The target is a histidine phosphatase family protein from Sphingobacteriaceae, possibly a single domain of it. The site is a helical surface bordered by loops near its C-terminus.

Target sequence: MKKIILIRHGEAEQQTEIIKDFDRDLTNAGKQNAAKSAAMLLNTIAAPDIIITSPAVRALNTAQIFAATFGFDRVQTNPEIYEAKAETLLKMVNKLNHEHEIVCLVGHNPGVSNLLYYLTGEVTTMPTSAWVEIELDTESWAEASIKTGNLLQYQYSQFLG

Starting minibinder, 63 residues: RRRRRPTASEVRRELAAAKRKRRALIEATGDEDSMLARALKSAIEMAESELKEYPEGDDDDEQ

Co-folded model of the target and the binder:
């Protein structure tokens, strides 16, 4: 059965006149919380076939932390994920490689939270570094649509100091 | 049990349910901008968009 793991990027620096939104990197707390969330995901699923991420610095670096935690380097960027609406994210899910069974998608709110709702009907807060594990009822990624996913687990990590 | 893609009829039922839920939520809270109200609005728009992609004749012939 196909599984999509939706991940919101870790806590990022504030935008300034010098630092553009795309270039905002993770805070130290953001890196720590992403690593903790990734460790919890490692205890929950088999290693994903691929991690697909927004190329925004905060999302890419979150994806790299997750990849390092699983001990692989299969990270792919897709610029359409940057600030994507849930509809755009769904179309990307519909085009995922059929040979992939477990895929992580690192993105941004509100798109990732709205996609979670569309697939599962579940409302949850997705703070930074949160992830949700969604199992599709459908045979293929192309058939993913309204209420075709089941929320199996969700996790978030807060900085513990 | 695996599910195939929802039929147009199934998507319409979910769309109608989402519209009813959003309406009731806004009436109860007075807040059309809550997280849930926004999630429901997104789902309604997505379902409407998906329905436009269903070919004619996918409409419920399961009588």
């Amino acid at each position: 059965m196909k599984k999509i793991i939706l991940i919101r990027h870790g806590e990022a620096e504030q935008q300034t006149e010098i630092i553009k939104d795309f270039d905002r990197d993770l805070t130290n707390a953001g890196k720590q919380n992403a690593a903790k969330s990734a460790a919890m995901l490692l205890n929950t699923i088999a290693a994903p076939d691929i991690i697909i991420t927004s190329p925004a610095v905060r999302a890419l670096n979150t994806a790299q932390i997750f990849a390092a935690t699983f001990g692989f380097d299969r990270v792919q960027t897709n610029p359409e994920i940057y600030e994507a609406k849930a509809e755009t994210l769904l179309k990307m899910v519909n085009k995922l490689n059929h040979e992939h069974e477990i895929v992580c998608l690192v993105g941004h709110n509100p798109g990732v939270s709205n996609l979670l709702y569309y697939l599962t009907g579940e409302v949850t807060t997705m703070p930074t570094s949160a992830w949700v594990e969604i199992e599709l009822d459908t045979e293929s990624w192309a058939e993913a649509s309204i209420k075709t996913g089941n929320l199996l687990q969700y996790q978030y990590s807060q900085f513990l100091g | 049990r695996r599910r195939r893609r929802p039929t147009a009829s199934e998507v319409r039922r979910e769309l109608a349910a989402a519209k009813r839920k959003r309406r009731a939520l806004i009436e109860a809270t007075g807040d059309e901008d809550s997280m849930l109200a926004r999630a429901l609005k997104s789902a309604i728009e997505m379902a409407e968009s998906e329905l436009k992609e269903y070919p004619e004749g996918d409409d419920d012939d399961e009588q």

The binder's second helix lies across target E87, L90, N114, Y117 and Y118, while its first helix and N-terminal tail reach the target loop from D137 to T148. Every structure and effect here comes from prediction, with no binding measured. Mutations are always in the binder, and each variant is compared with the parent sequence, meaning the best design so far.

## Variant 1: M46F, E50I

In the second helix, M46 rests against target A86, E87, L90 and Y118, and E50 hydrogen-bonds to target Y118 and S145. Under these mutations, predicted affinity goes down sharply. No reliable complex emerges. Isoleucine cannot make those bonds and a rigid ring may not replace flexible methionine, so either could be responsible.

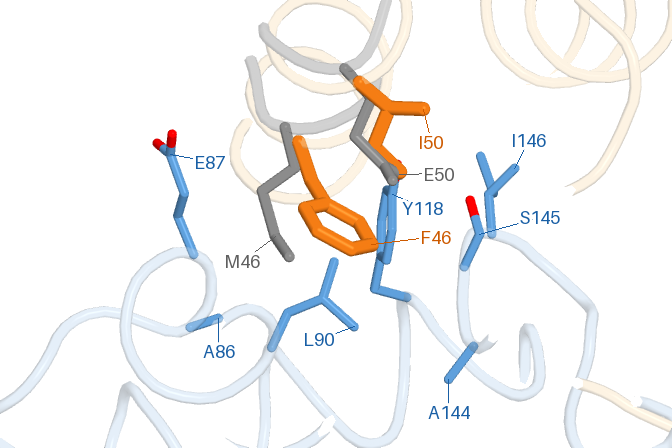
M46F and E50I overlaid on the parent's pose near target L90, Y118 and S145, with old side chains gray, new ones orange and target residues blue. Only one of the repeated predictions is pictured each time, with dashes for its possible hydrogen bonds; the text goes by what most predictions agree on, which may be fewer bonds.

## Variant 2: R3S, E53K

Tail residue R3 makes a backbone hydrogen bond with target D137, and E53 grazes target K91. The prediction is a large regression from the parent. S3 keeps only faint contact, K53 has nothing steady, and binder A47 and E50 lose their bonds to target Y118. A positive charge near K91 may unsettle the helix's position.

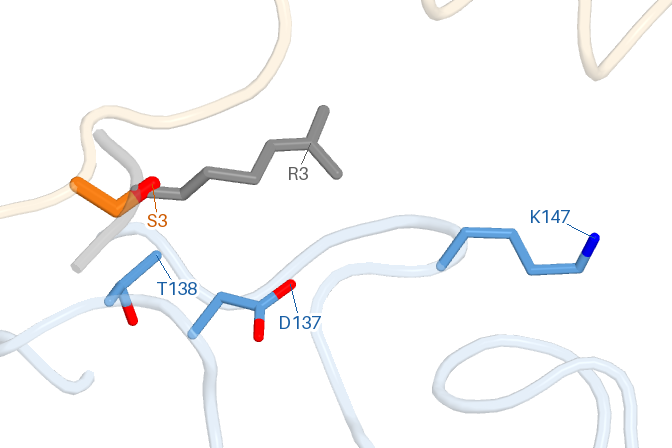
R3S beside target D137, T138 and K147.

## Variant 3: R4A, K21R, M35L

All three contacts are marginal: R4 with target T138 and E143, K21 with Y117, and M35 with V123 to T125. Introduce these mutations and you get essentially no shift in predicted binding, so the parent stays. L35 settles against that target loop, but binder L36 loses V123, perhaps an even trade.

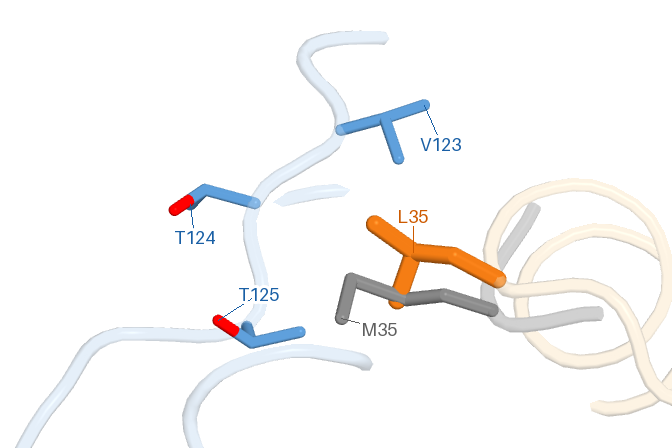
M35L beside target V123, T124 and T125.

## Variant 4: E50D, E53Q

E50 bridges target Y118 and S145, while E53 just reaches K91. Under this pair, computed affinity falls steeply. D50 keeps the S145 bond but loses Y118, as do binder A43 and A47, and Q53 finds no steady partner. Aspartate is one methylene shorter, probably too short to serve both hydroxyls.

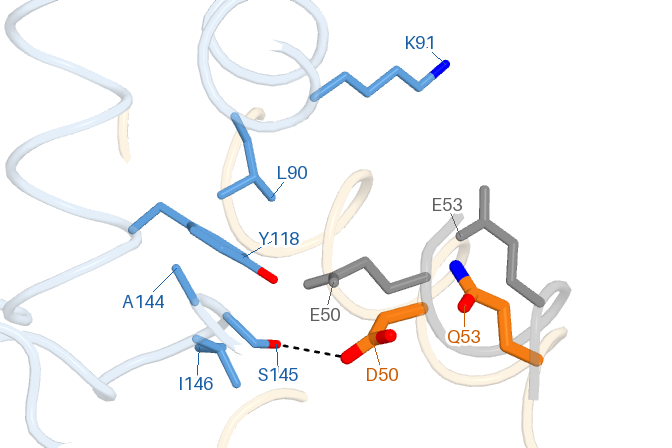
E50D and E53Q near target K91, Y118 and S145.

## Variant 5: S49I, E50D, K52E

S49 hydrogen-bonds to target E87, E50 holds Y118 and S145, and K52 has no regular contact. The result is a major predicted regression. I49 merely leans on E87, and E52 stays unengaged. The same Y118 contacts disappear as in variant 4, which points to the shared E50D.

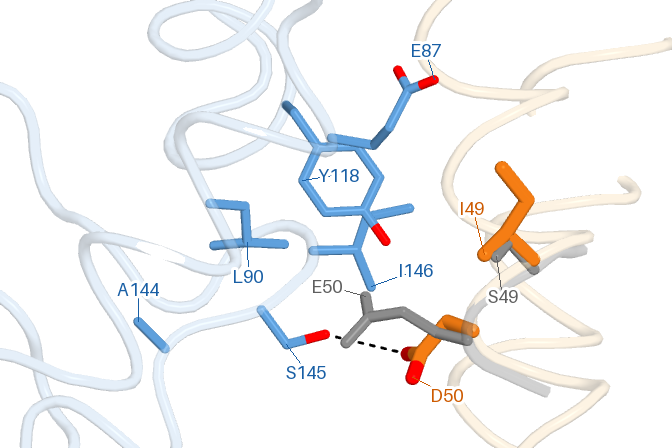
E50D and S49I near target E87, Y118 and S145.

## Variant 6: R1K, R3S, L36K

R1 brushes target D137, R3 bonds to its backbone, and L36 sits on target V123. Make these changes and predicted binding improves, so this becomes the parent sequence. S3 now packs against target E139, binder R2 gains a backbone bond with T138, and K36 has no steady partner.

The rearranged tail may explain the gain, though no mutation is isolated. Since R3S is tolerated here, E53K looks the likelier problem in variant 2.

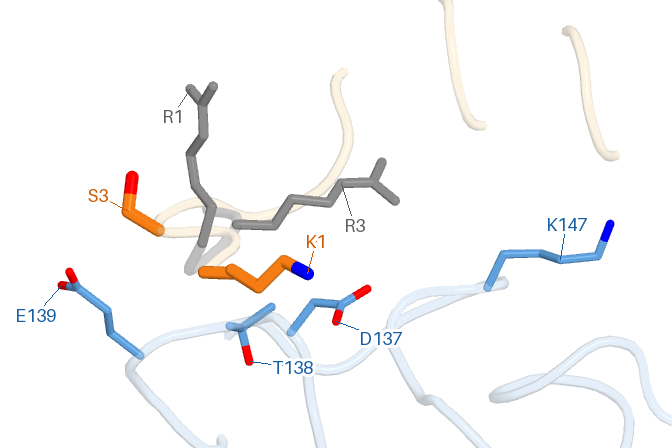
R3S and R1K beside target D137, T138 and E139.

## Variant 7: E14V, M46F, E50D

E14, in the first helix, lies against target I146 and forms a salt bridge with K147, while M46 and E50 flank Y118. Under these mutations, expected affinity drops heavily. The binder cannot be placed with confidence. Valine cannot form the salt bridge, plausibly compounding the short reach of D50.

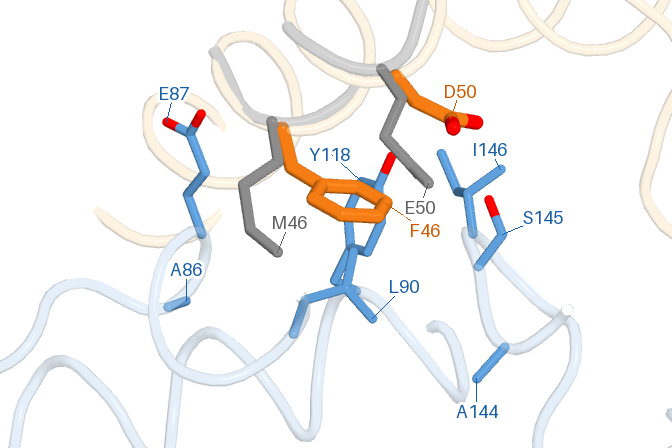
M46F and E50D overlaid on the parent's pose near target L90, Y118 and S145.

## Variant 8: R2Y, A39L

R2 makes backbone bonds with target D137 and T138, and A39 touches target Y117. The prediction is an improvement on the parent, and both mutations carry forward.

Y2 switches to target K147, packing against it and bonding backbone to backbone. L39 spans target Y117 and V123, a hydrophobic surface that likely suits the larger side chain. Binder S42 gains a hydrogen bond to target N114, while S49 loses its bond to E87. Either mutation, or both, could supply the benefit.

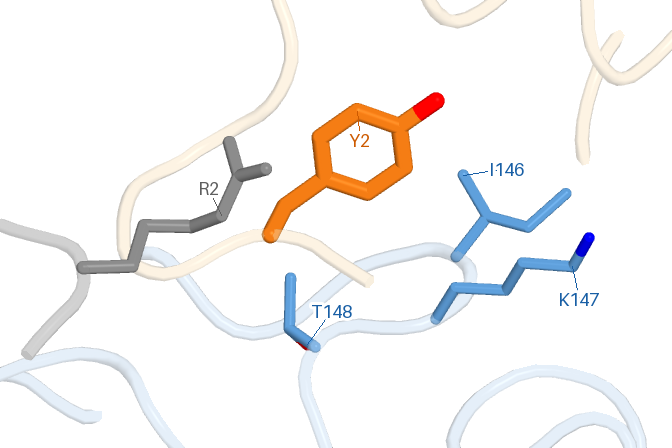
R2Y near target I146, K147 and T148, with the old binder overlaid on the new pose.

## Variant 9: Y2R, S3R

Y2 holds target K147, while S3 only skims D137 to E139. Restore both arginines and you get a decline in predicted binding. R2 forms a salt bridge with target E139 and R3 with D137, yet Y2's contacts with K147 are gone. Added charge pairs apparently don't compensate, perhaps because exposed salt bridges compete with water.

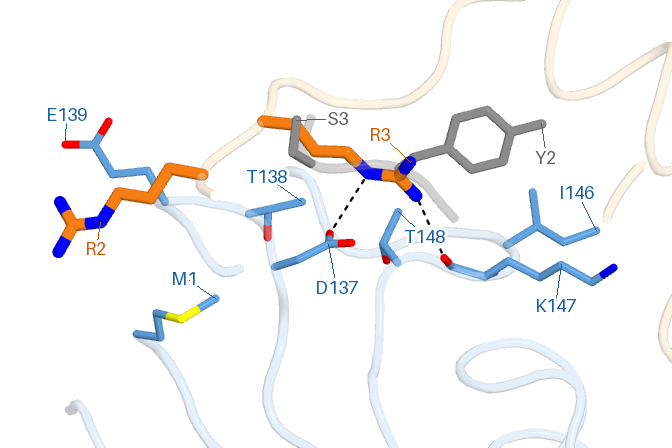
S3R and Y2R near target D137, E139 and K147.

## Variant 10: Y2L, A43W, S49E

Y2 lies along target K147, A43 sits against Y117, and S49 hardly reaches E87 and K91. Under these mutations, modelled affinity goes far down. The docking becomes uncertain. Tryptophan may be too large for alanine's space, and E49 could repel target E87.

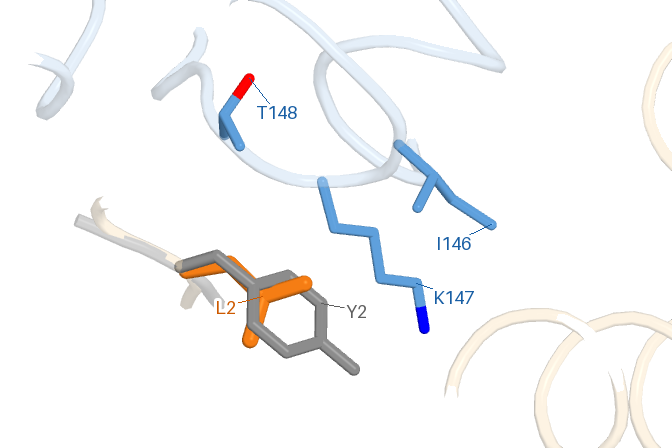
Y2L beside target I146, K147 and T148.

## Variant 11: L39Q, S49H, E50W

L39 covers target Y117 and V123, S49 is peripheral, and E50 bonds to Y118 and S145 while touching L90. Against the parent, this is a severe predicted regression. No dependable binding mode appears. Glutamine makes a hydrophobic contact polar and tryptophan replaces a carboxylate with bulk, both plausible causes.

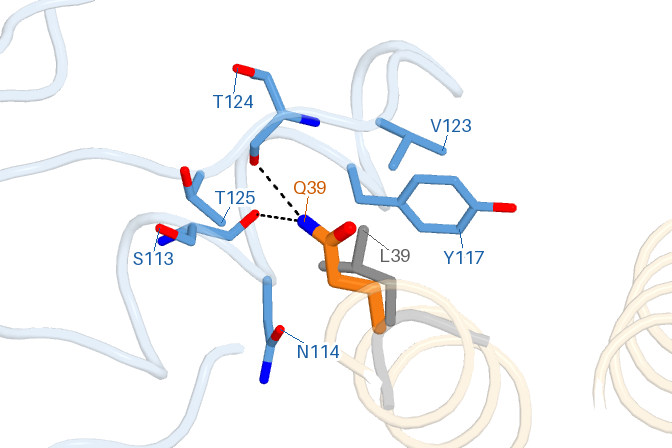
L39Q near target N114, Y117 and V123.

## Variant 12: P6K, M35T

P6 rests on target S145 and T148, and in the current parent M35 rests on V123 and T125. Introduce this pair and predicted binding declines sharply. The placement is unresolved. Losing proline may loosen the tail, while threonine is shorter and less helix-friendly than methionine or the tolerated leucine.

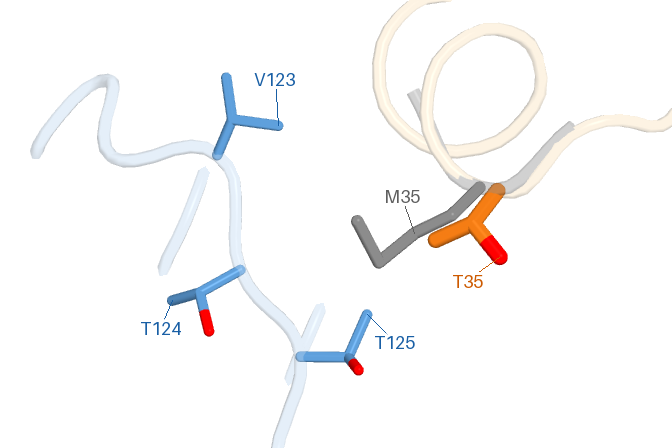
M35T overlaid on the parent's pose beside target V123, T124 and T125.

## Variant 13: K36E, A47S, E50Q

K36 now touches target V123, A47's backbone bonds to Y118, and E50 links Y118 and S145. Under these mutations, computed affinity falls a long way. The model offers no trustworthy complex. Glutamine keeps glutamate's length, so charge may matter at position 50, but the other changes cloud that inference.

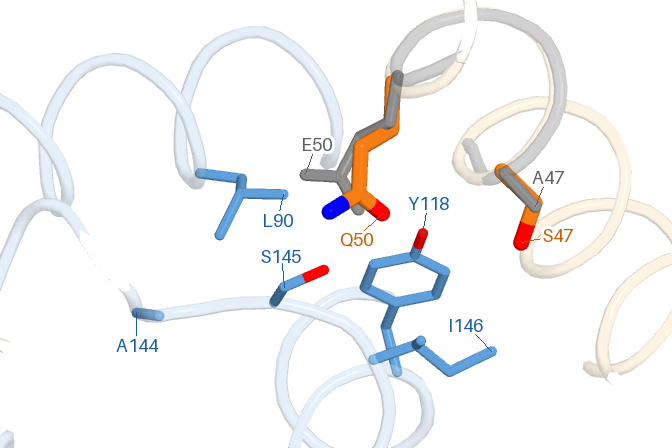
E50Q and A47S overlaid on the parent's pose near target L90, Y118 and S145.

## Variant 14: K21E, I26L

In the first helix, K21 sits near the like-charged target K147, and I26 makes no lasting target contact. The prediction shows no real change, and the parent is kept. E21 only grazes target Y117, and L26 remains off the interface. That charge proximity seems to cost little.

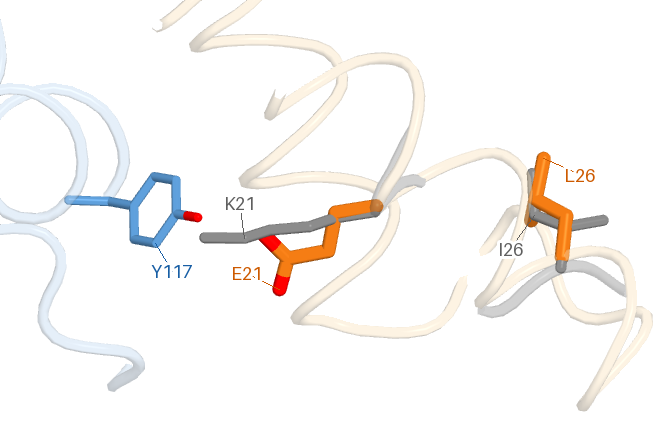
K21E and I26L with target Y117.

## Variant 15: E14W, M35T, K36F

E14 pairs with target K147, while M35 and K36 meet V123. Make these swaps and you get a steep decline in expected binding. The binder has no well-defined position. Losing the salt bridge is one candidate cause, as in variant 7, and M35T is another, as in variant 12.

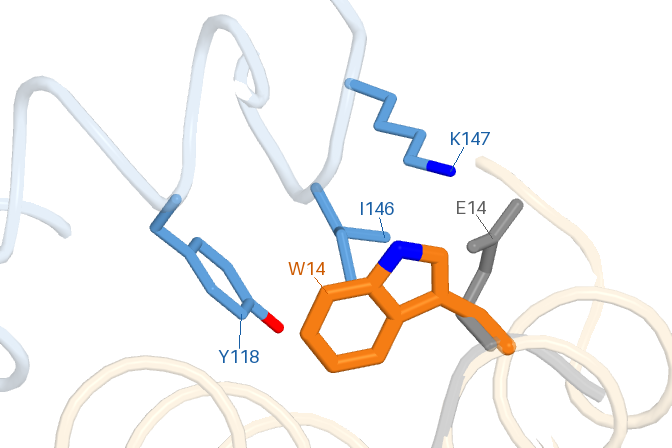
E14W overlaid on the parent's pose near target Y118, I146 and K147.

## Variant 16: R5H, K36V

R5 packs against target E143, and K36 against V123. Under these mutations, predicted affinity goes down greatly. With no credible complex, contacts can't explain why. Histidine is shorter and mostly neutral, probably a poorer match for E143, and valine favors helices less than lysine or the original leucine.

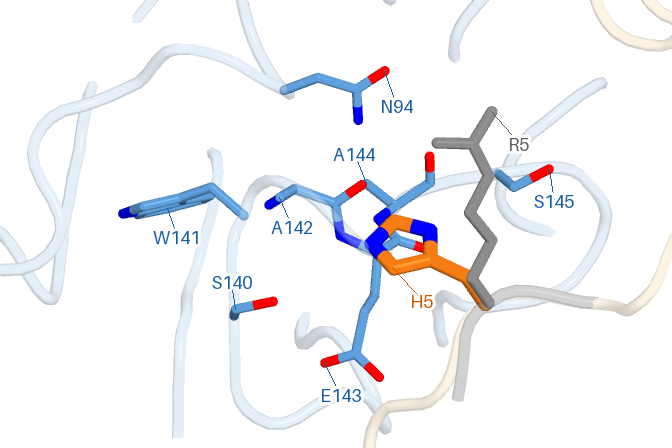
R5H overlaid on the parent's pose near target A142, E143 and A144.

## What the target wants

The best design is variant 8, carrying R1K, R2Y, R3S, L36K and A39L. It has a confidently modelled interface and is predicted to bind far better than the start.

Final sequence: KYSRRPTASEVRRELAAAKRKRRALIEATGDEDSMKARLLKSAIEMAESELKEYPEGDDDDEQ

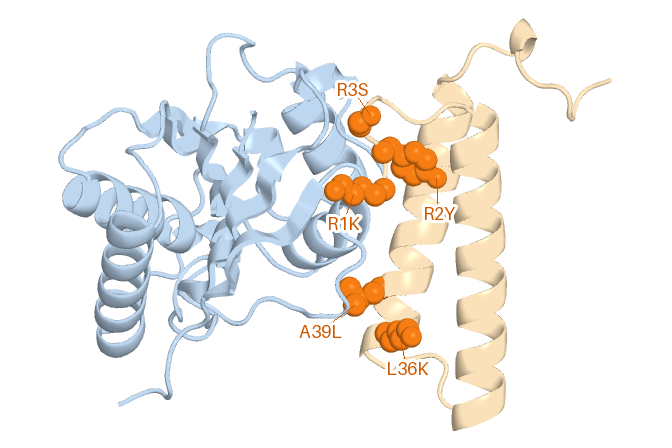
The final complex, with the target pale blue, the binder pale orange and side chains changed from the start as orange spheres.

The predictions favor a second helix fitted closely around target Y117 and Y118. That means leucines at binder 39 and 40, small residues at 43 and 47, S42 bonding to target N114, methionine at 46 and glutamate at 50. Every variant replacing E50 fares far worse, although each carries other mutations too.

Around that core, they favor methionine or leucine at binder 35 near target V123, E14 and Y2 engaging target K147, and R5 and P6 holding the tail against the target loop. Binder positions 4, 21 and 26 appear tolerant.

With the caveat that these changes were never tested singly, the predictions argue against shortening or neutralizing E50, placing large rings at 14, 43 or 46, using β-branched residues at 35 or 36, and trading the tail's tyrosine for extra salt bridges.